The target is protein GrpE from the Microgenomates group, possibly a single domain of it: MAREVKKGKRDLELQLARALADYDNLVKRASKEREEVVLRATKGFVEDLLPVVDSLERAQEHLKDKGFEMALSSLGQVLRNHGVEEIAVSTGNKFDAGIHEAGAVVNGGKDGTIAGVLAKGYRWKDGTVLRPVKVQVYGEKPEKEDEIERELERGDYA

The binder is a nanobody, numbered sequentially from its first residue, and it starts as: QVQLQESGGGLVQAGGSLRLSCAASGNTSSINTMGWYRQAPGKEREFVASITSGGSTNYADSVKGRFTISRDNAKNTVYLQMNSLKPEDTAVYYCAVDKFSSVLGGTTKPYWGQGTQVTVSS

Backbone model:
């Protein structure tokens, strides 16, 4: 009788250990799935928000209002707090298709380097690109575009 | 117009450190990117480092891990901390800023400072 009770207790302890392991595995799986859902929702929201940020910055160019500038700065800080940052690009940087998108080709510099920024790009802090920087790249213009430029007698560009 | 005043250049032995500063004045609205370029005698001006108003940085491969760029937005001032200097870092260092404008279709051409000499002796 005492030996059979000890065997029954050991079987219950093994069942409990297995149930706890299964519970731990379920908790880990549920946590991972929750993280994936949050990431998908956050990514989509930020991607939709970036054009709105562009429009607000464009509005500030006309308004030139200090209070609105402070609001834009606060918005930028919210993005950074959530791991979203502007991709830094300067004239003379090498073009990198991983973070840049060529939107125009211009003459007057070293081929394959950045001439300027047409639209800002953003990335997650881990380096994942949300939106590439749209850039002007130095290179040789097509014959038709070069001909049109000469007819217009363009001035210097930023 | 934006006026840029660099300071902090000089002569230093290899392995030493220097800190460059550049203050922007005048019409400083819409300044987005501040940065540093350098030009050695007989060579083209090359990019060194830049920083956005939000603090995102970009470095040339030749200076990564040795140079650190930072900025103080309230003072419109950018700094370049240069550590582990090598003789090949010898150049005139130019401060540069740009503005972003949707009316002009993007960034302006950079505004340039007068430059500060950095000389690294072996």
């Amino acid at each position: 009788m005492a030996r059979e009770v000890k065997k029954g207790k050991r079987d219950l302890e093994l069942q409990l250990a297995r149930a706890l392991a299964d519970y731990d595995n379920l908790v880990k799986r549920a946590s991972k799935e929750r993280e994936e859902v949050v990431l998908r929702a956050t990514k989509g929201f930020v991607e939709d928000l970036l054009p709105v940020v562009d429009s607000l910055e464009r509005a500030q160019e006309h308004l030139k209002d200090k209070g609105f500038e402070m609001a834009l700065s606060s918005l930028g800080q919210v993005l950074r707090n959530h791991g979203v940052e502007e991709i830094a690009v300067s004239t003379g940087n090498k073009f990198d298709a991983g973070i840049h998108e060529a939107g125009a080709v211009v003459n007057g510099g070293k081929d394959g380097t950045i001439a300027g920024v047409l639209a800002k790009g953003y990335r997650w802090k881990d380096g994942t690109v949300l939106r590439p920087v749209k850039v002007q790249v130095y290179g040789e213009k097509p014959e038709k575009e070069d001909e049109i430029e000469r007819e217009l007698e363009r001035g210097d560009y930023a | 117009q934006v006026q840029l005043q660099e300071s902090g250049g000089g002569l230093v032995q290899a392995g030493g450190s220097l800190r460059l500063s550049c203050a922007a004045s005048g019409n400083t609205s819409s300044i987005n990117t501040m940065g540093w370029y350098r030009q050695a005698p007989g060579k083209e001006r090359e990019f060194v480092a830049s920083i956005t108003s939000g603090g995102s940085t970009n470095y040339a491969d030749s200076v990564k891990g040795r140079f650190t760029i930072s900025r103080d937005n309230a003072k419109n001032t950018v700094y370049l901390q240069m550590n582990s200097l090598k003789p090949e870092d010898t150049a005139v260092y130019y401060c540069a800023v740009d503005k972003f404008s949707s009316v002009l279709g993007g960034t302006t051409k950079p505004y340039w400072g007068q430059g500060t000499q950095v000389t690294v002796s072996s």

Everything said here about structure or binding is a computed prediction, and none of it has been measured at the bench.

Begin in CDR3, the binder's longest loop, where S101 sits close to the target's E61 but makes hardly any contact with it. The first design carries the mutation S to P at position 101. For binding to the target, is this an upgrade or a downgrade?

A downgrade, and a large one, by prediction. The model can no longer place the binder on the target with confidence, so there are no new contacts to read. Proline stiffens the backbone, and a likely reason is that the loop can't take the shape it needs. The starting sequence remains the working design.

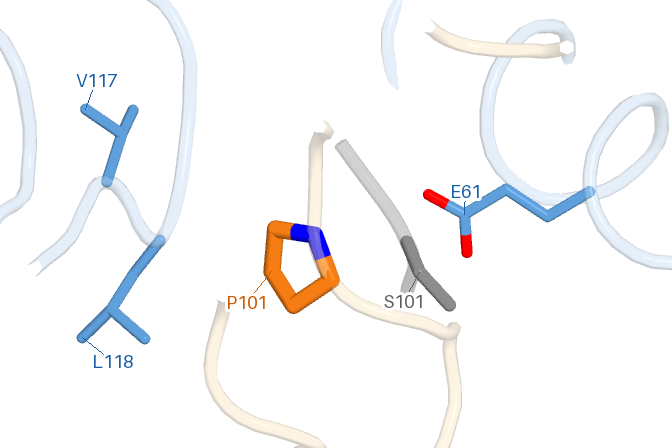
S to P at binder position 101, with the old side chain in gray, the new one in orange and the target's E61, V117 and L118 in blue. Dashes in these pictures mark polar contacts in a single prediction; the description keeps to bonds found in a majority of the models.

Now move to CDR1. N32 lies near two target residues, E86 and K120, with only slight contact to either. Does N to H at position 32 affect how the binder binds the target?

It seems to: binding is predicted to improve. H32 hydrogen-bonds to the target's E86 and rests against K120. Histidine is larger than asparagine and has an aromatic ring, which probably lets it reach both neighbors. There is a small cost elsewhere, as the binder's Y37 loses its packing against the target's T91. This mutation is kept, and the working design now has H32.

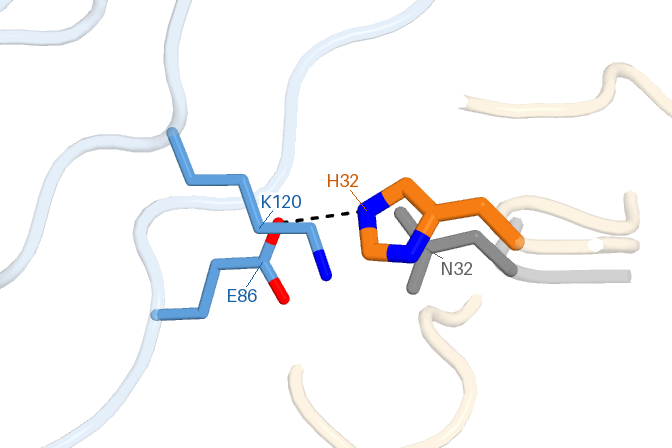
N to H at binder position 32, drawn with the target's E86 and K120.

Back in CDR3, G105 sits beside the target's V117 and L118, grazing them at most. Would G to P at position 105 be considered an affinity-maturing change?

No, it is predicted to erode affinity, and badly. The model finds no placement it trusts. Glycine is the most flexible residue and proline the most rigid, so the loop has probably lost a bend it depends on. The working design keeps G105.

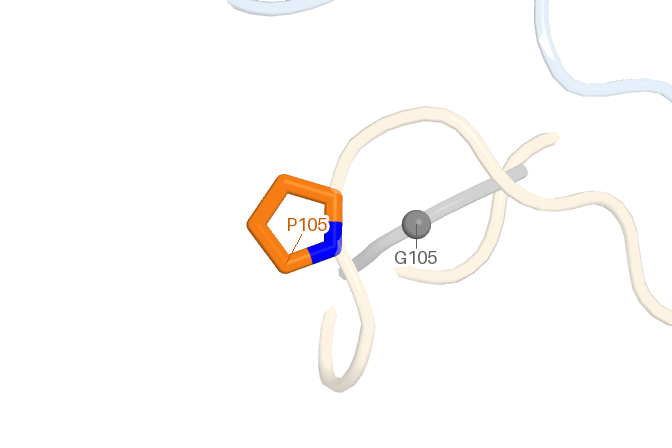
G to P at binder position 105, where no target residue is close enough to be drawn.

The next residue along is also a glycine. G106 comes near the same pair, V117 and L118, and again makes little of them. How does G to H at position 106 alter the interaction between binder and target?

The prediction leaves it about where it was. H106 does find partners, packing on the target's L118 and Q136 and hydrogen-bonding to Q136, and Y37 regains its packing on T91. Meanwhile the binder's F100 lets go of A119, and S101 loses a hydrogen bond to E61. The likely reading is that gains and losses cancel. The working design doesn't change.

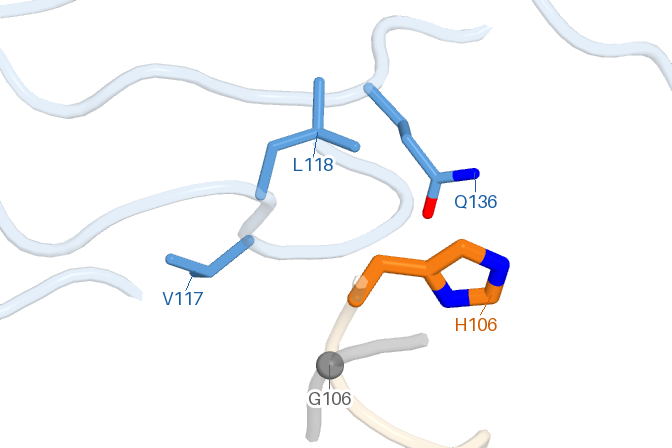
G to H at binder position 106, drawn with the target's V117, L118 and Q136.

In CDR2, S50 makes a hydrogen bond to the target's S90. Aspartate can hydrogen-bond too. Is S to D at position 50 an upgrade or a downgrade?

A downgrade, predicted to be severe, with no trustworthy placement of the binder. Aspartate is larger than serine and brings a negative charge, and either could be unwelcome at a spot where a small, neutral side chain was serving well. S50 stays in the working design.

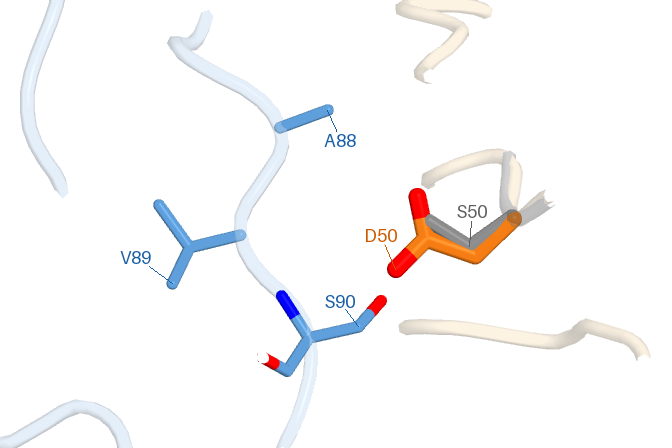
S to D at binder position 50, with the variant laid onto the earlier design's pose beside the target's A88, V89 and S90.

F100, in CDR3, has the broadest contact of any binder residue here: it packs on the target's V117, L118, A119 and K120. Does F to T at position 100 affect how the binder binds?

It seems to: binding is predicted to weaken greatly, and the model loses its confident placement. Threonine is much smaller than phenylalanine and partly polar, so it probably can't cover the greasy patch that the ring covered. F100 remains.

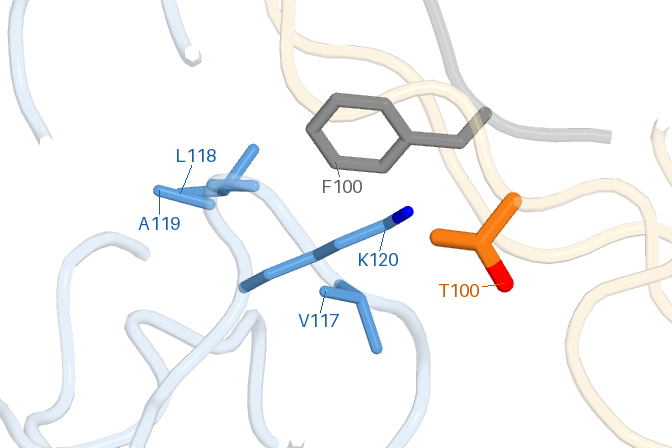
F to T at binder position 100, drawn with the target's V117, L118, A119 and K120.

Return to G105, still only brushing V117 and L118. This time the mutation is G to E at position 105, which adds a long, charged side chain. Would it mature affinity?

No, affinity is predicted to fall sharply, once more without a placement to rely on. A bulky, charged group has taken the place of no side chain at all, and there may simply be no room for it. The working design is unchanged.

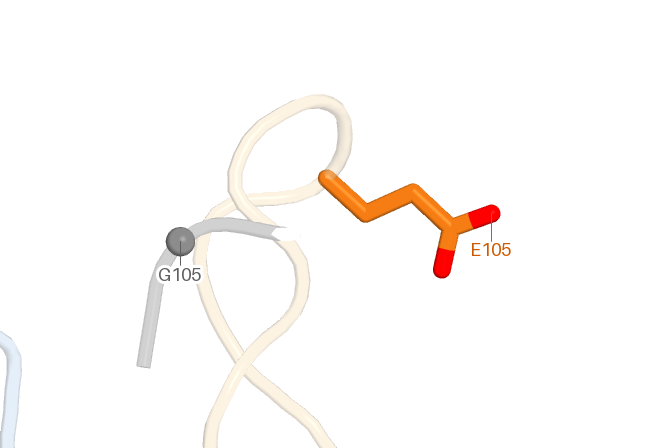
G to E at binder position 105, with the variant laid onto the earlier design's pose and no target residue close enough to be drawn.

Perhaps something smaller would do. Serine adds little more than a hydroxyl group to that same slight contact with V117 and L118. How does G to S at position 105 alter the interaction?

It is strongly diminished, according to the prediction, and again the binder has no dependable position on the target. Since even a small side chain fares this badly, the loop may need the freedom that only glycine gives. G105 is retained.

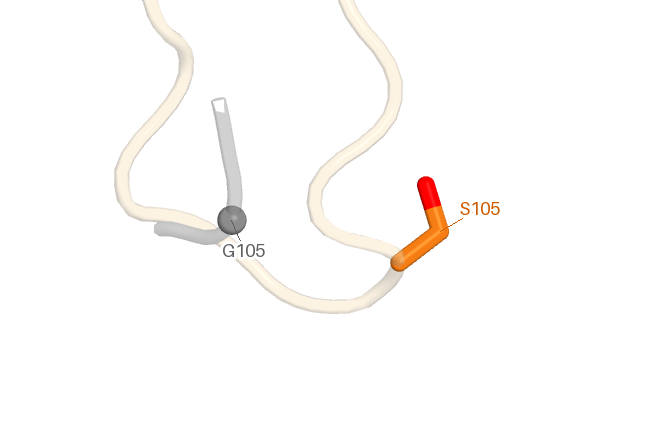
G to S at binder position 105, with the variant laid onto the earlier design's pose and no target residue close enough to be drawn.

Threonine gave up the aromatic ring at position 100; tryptophan keeps one and makes it bigger. F100 is still packing on V117, L118, A119 and K120 of the target. Is F to W at position 100 an upgrade or a downgrade?

Neither; the model calls it a sideways move. W100 packs on V117 and L118 and adds E61, but no longer covers A119 or K120. Y37 regains T91, while S101 loses its hydrogen bond to E61 and S102 its packing on R58. A large aromatic ring seems to be acceptable here in either form. The working design keeps phenylalanine.

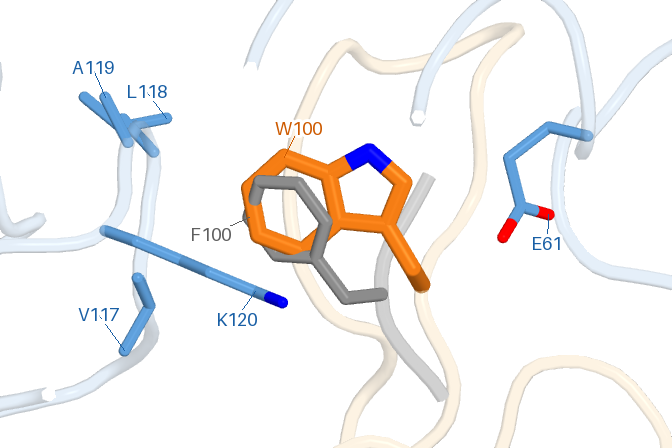
F to W at binder position 100, drawn with the target's E61, V117, L118, A119 and K120.

In CDR2, T52 packs on the target's E86 and A88. Valine has nearly the same size and shape but lacks the hydroxyl. Does T to V at position 52 affect binding?

It seems to: binding is predicted to improve. V52 touches the same two residues, E86 and A88. What changes is around it, where the binder's H32 now packs on E86 and Y37 packs on T91 again. A nonpolar side chain may suit the contact with A88 better than one with a polar group. The mutation is carried forward, so the working design now has H32 and V52.

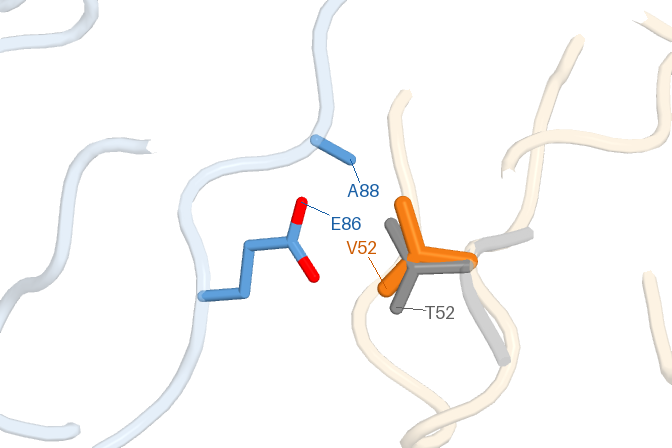
T to V at binder position 52, drawn with the target's E86 and A88.

With V52 in place, is H32 still needed? It hydrogen-bonds to the target's E86 and packs on both E86 and K120. Would H to N at position 32, which restores the original residue, be an affinity-maturing change?

No, it is predicted to erode affinity. N32 is left with only faint contact to E86 and K120, and the hydrogen bond is gone. That fits the earlier result at this position in reverse: asparagine is probably too small to do what histidine does. H32 stays.

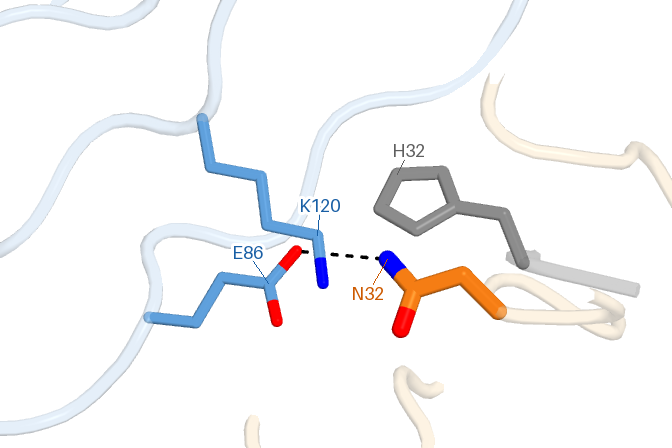
H to N at binder position 32, drawn with the target's E86 and K120.

Near the end of CDR3, T107 holds the target's V117 in three ways: a hydrogen bond between the two backbones, another from its side chain to V117's backbone, and packing. Asparagine is also polar. How does T to N at position 107 alter the interaction?

The interaction is predicted to be diminished. Yet N107 shows every one of those contacts, so the contacts don't explain the drop. The working design keeps T107.

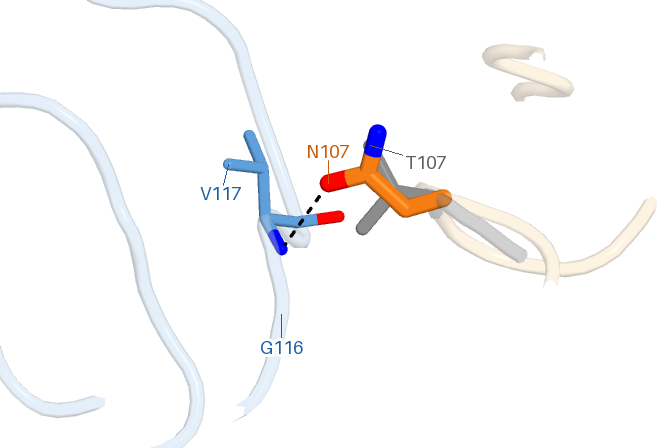
T to N at binder position 107, drawn with the target's G116 and V117.

S101 now hydrogen-bonds to the target's E61. Lysine is positively charged and glutamate negatively, which sounds like a match. Is S to K at position 101 an upgrade or a downgrade?

A downgrade, by prediction. K101 scarcely meets E61, and the whole binder shifts on the target. F47 gains packing on N93, but Y37 loses T91, and F100 loses both L118 and A119. The longer side chain probably doesn't fit where serine did, whatever its charge might have offered. S101 is kept.

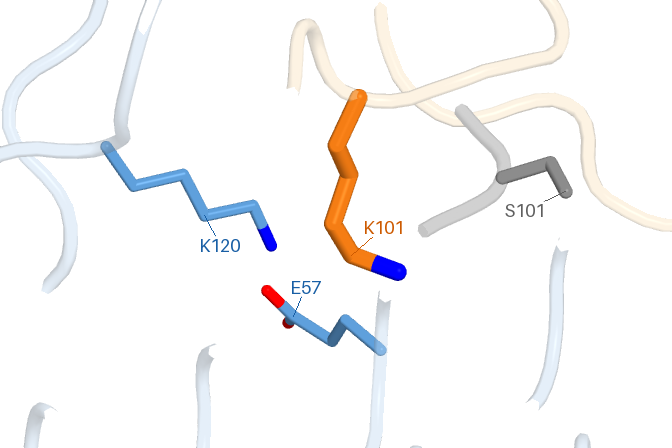
S to K at binder position 101, with the old binder laid onto the new pose beside the target's E57 and K120.

Over in CDR2, the side chain of S56 hydrogen-bonds to the backbone of the target's E86. Tryptophan would offer far more surface. Does S to W at position 56 affect how the binder binds?

It seems to: binding is predicted to weaken greatly, and the model has no firm placement to offer. Tryptophan is the largest side chain and serine one of the smallest, so crowding is a likely cause. The working design stays as it is.

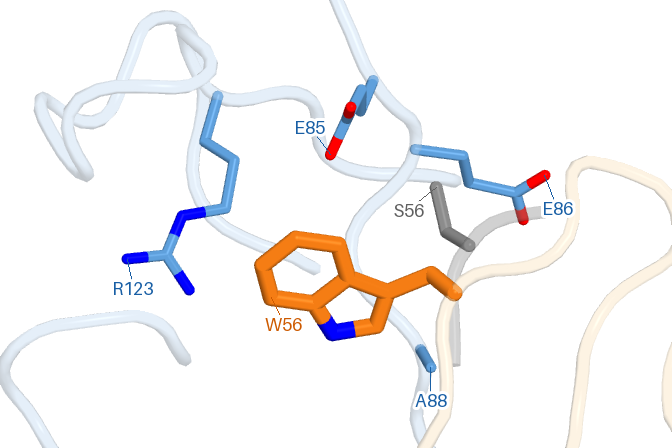
S to W at binder position 56, drawn with the target's E85, E86, A88 and R123.

Threonine is close kin to serine, with the same hydroxyl and one extra methyl group. At position 101, serine's hydrogen bond to E61 is what is at stake. Would S to T there mature affinity?

No, affinity is predicted to drop steeply. T101 packs on E61 but doesn't hydrogen-bond to it, and H32 loses its packing on E86. The added methyl may be enough to spoil the serine's fit, though these modest changes don't fully account for so large a fall. S101 remains.

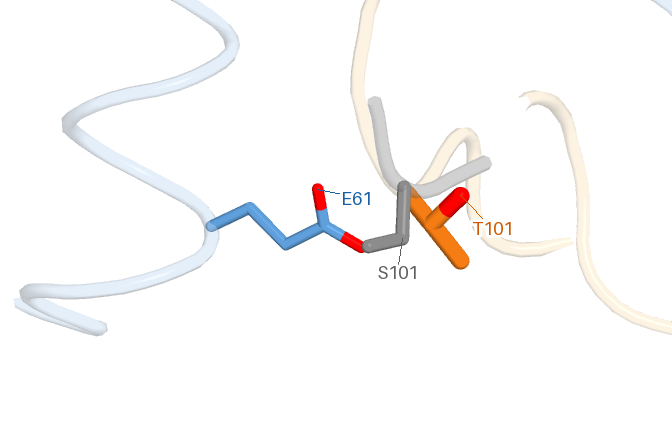
S to T at binder position 101, drawn with the target's E61.

Position 100 has one more question to answer. F100 packs on V117, L118, A119 and K120, and leucine is just as greasy in character but smaller, with no ring. How does F to L at position 100 alter the interaction?

It is predicted to be diminished, though less drastically than with threonine. L100 has only marginal contact with E61 and K120. F47 gains packing on N93, but H32 loses its packing on E86, and both S101 and S102 lose hydrogen bonds to E61. Being nonpolar is probably not enough here; the size of an aromatic ring seems to matter as well. F100 stays.

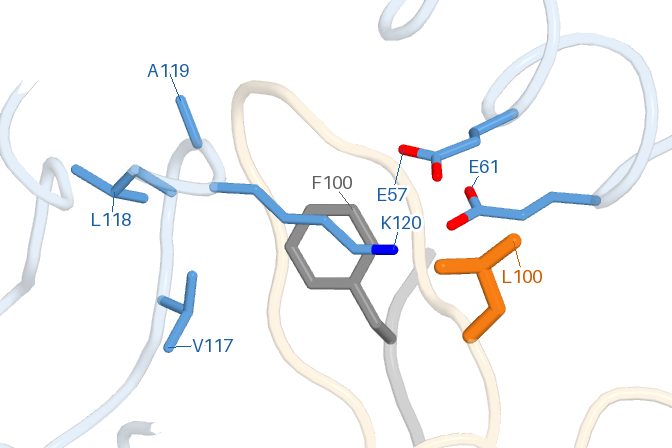
F to L at binder position 100, drawn with the target's E57, E61, V117, L118, A119 and K120.

Lastly, V103 in CDR3 packs on the target's R58. Is V to K at position 103 an upgrade or a downgrade?

A downgrade, and the model predicts a large one. The binder shifts, and K103 ends up against A158 instead of R58. Y37 loses its packing on T91, F47 on S90, and F100 on L118. Lysine and arginine are both positively charged, so repulsion is a plausible reason for the move. The working design is left unchanged.

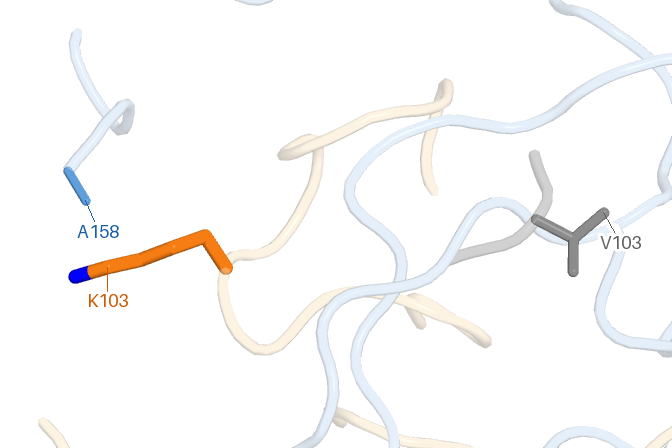
V to K at binder position 103, with the old binder laid onto the new pose beside the target's A158.

The best design overall is therefore the starting nanobody with two mutations, N to H at position 32 and T to V at position 52. It is predicted to bind far better than the start, and its sequence is: QVQLQESGGGLVQAGGSLRLSCAASGNTSSIHTMGWYRQAPGKEREFVASIVSGGSTNYADSVKGRFTISRDNAKNTVYLQMNSLKPEDTAVYYCAVDKFSSVLGGTTKPYWGQGTQVTVSS

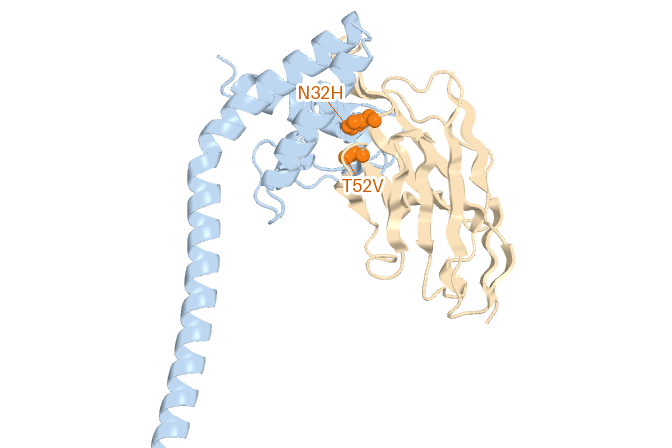
The whole final complex, with the target in pale blue, the binder in pale orange and the side chains that differ from the start as orange spheres.

What, then, does this target want from a binder? The predictions favor a large aromatic side chain at position 100, lying over the target's V117 and L118: phenylalanine and tryptophan come out about equal, while leucine and threonine fall short. At position 32 they favor histidine, which can reach both E86 and K120, over asparagine. At position 52 they favor nonpolar valine over threonine against E86 and A88, though this was tried only with H32 already present.

Several places call for something small. Serine does best at positions 50, 56 and 101, where every replacement tried is predicted to weaken binding; at 101 that includes proline, lysine and even threonine. Glycine at position 105 should be left alone, since proline, glutamate and serine all fail there. Its neighbor at 106 is more forgiving, at least of histidine. T107 is best kept, although the contacts don't say why.

As for what to avoid, the predictions speak against adding a positive charge at position 103, next to the target's R58, and against bulk where a small residue already fits. They also warn against trusting a tempting charge pair on its own: lysine near E61 looks good on paper, and is still predicted to cost more than it gains.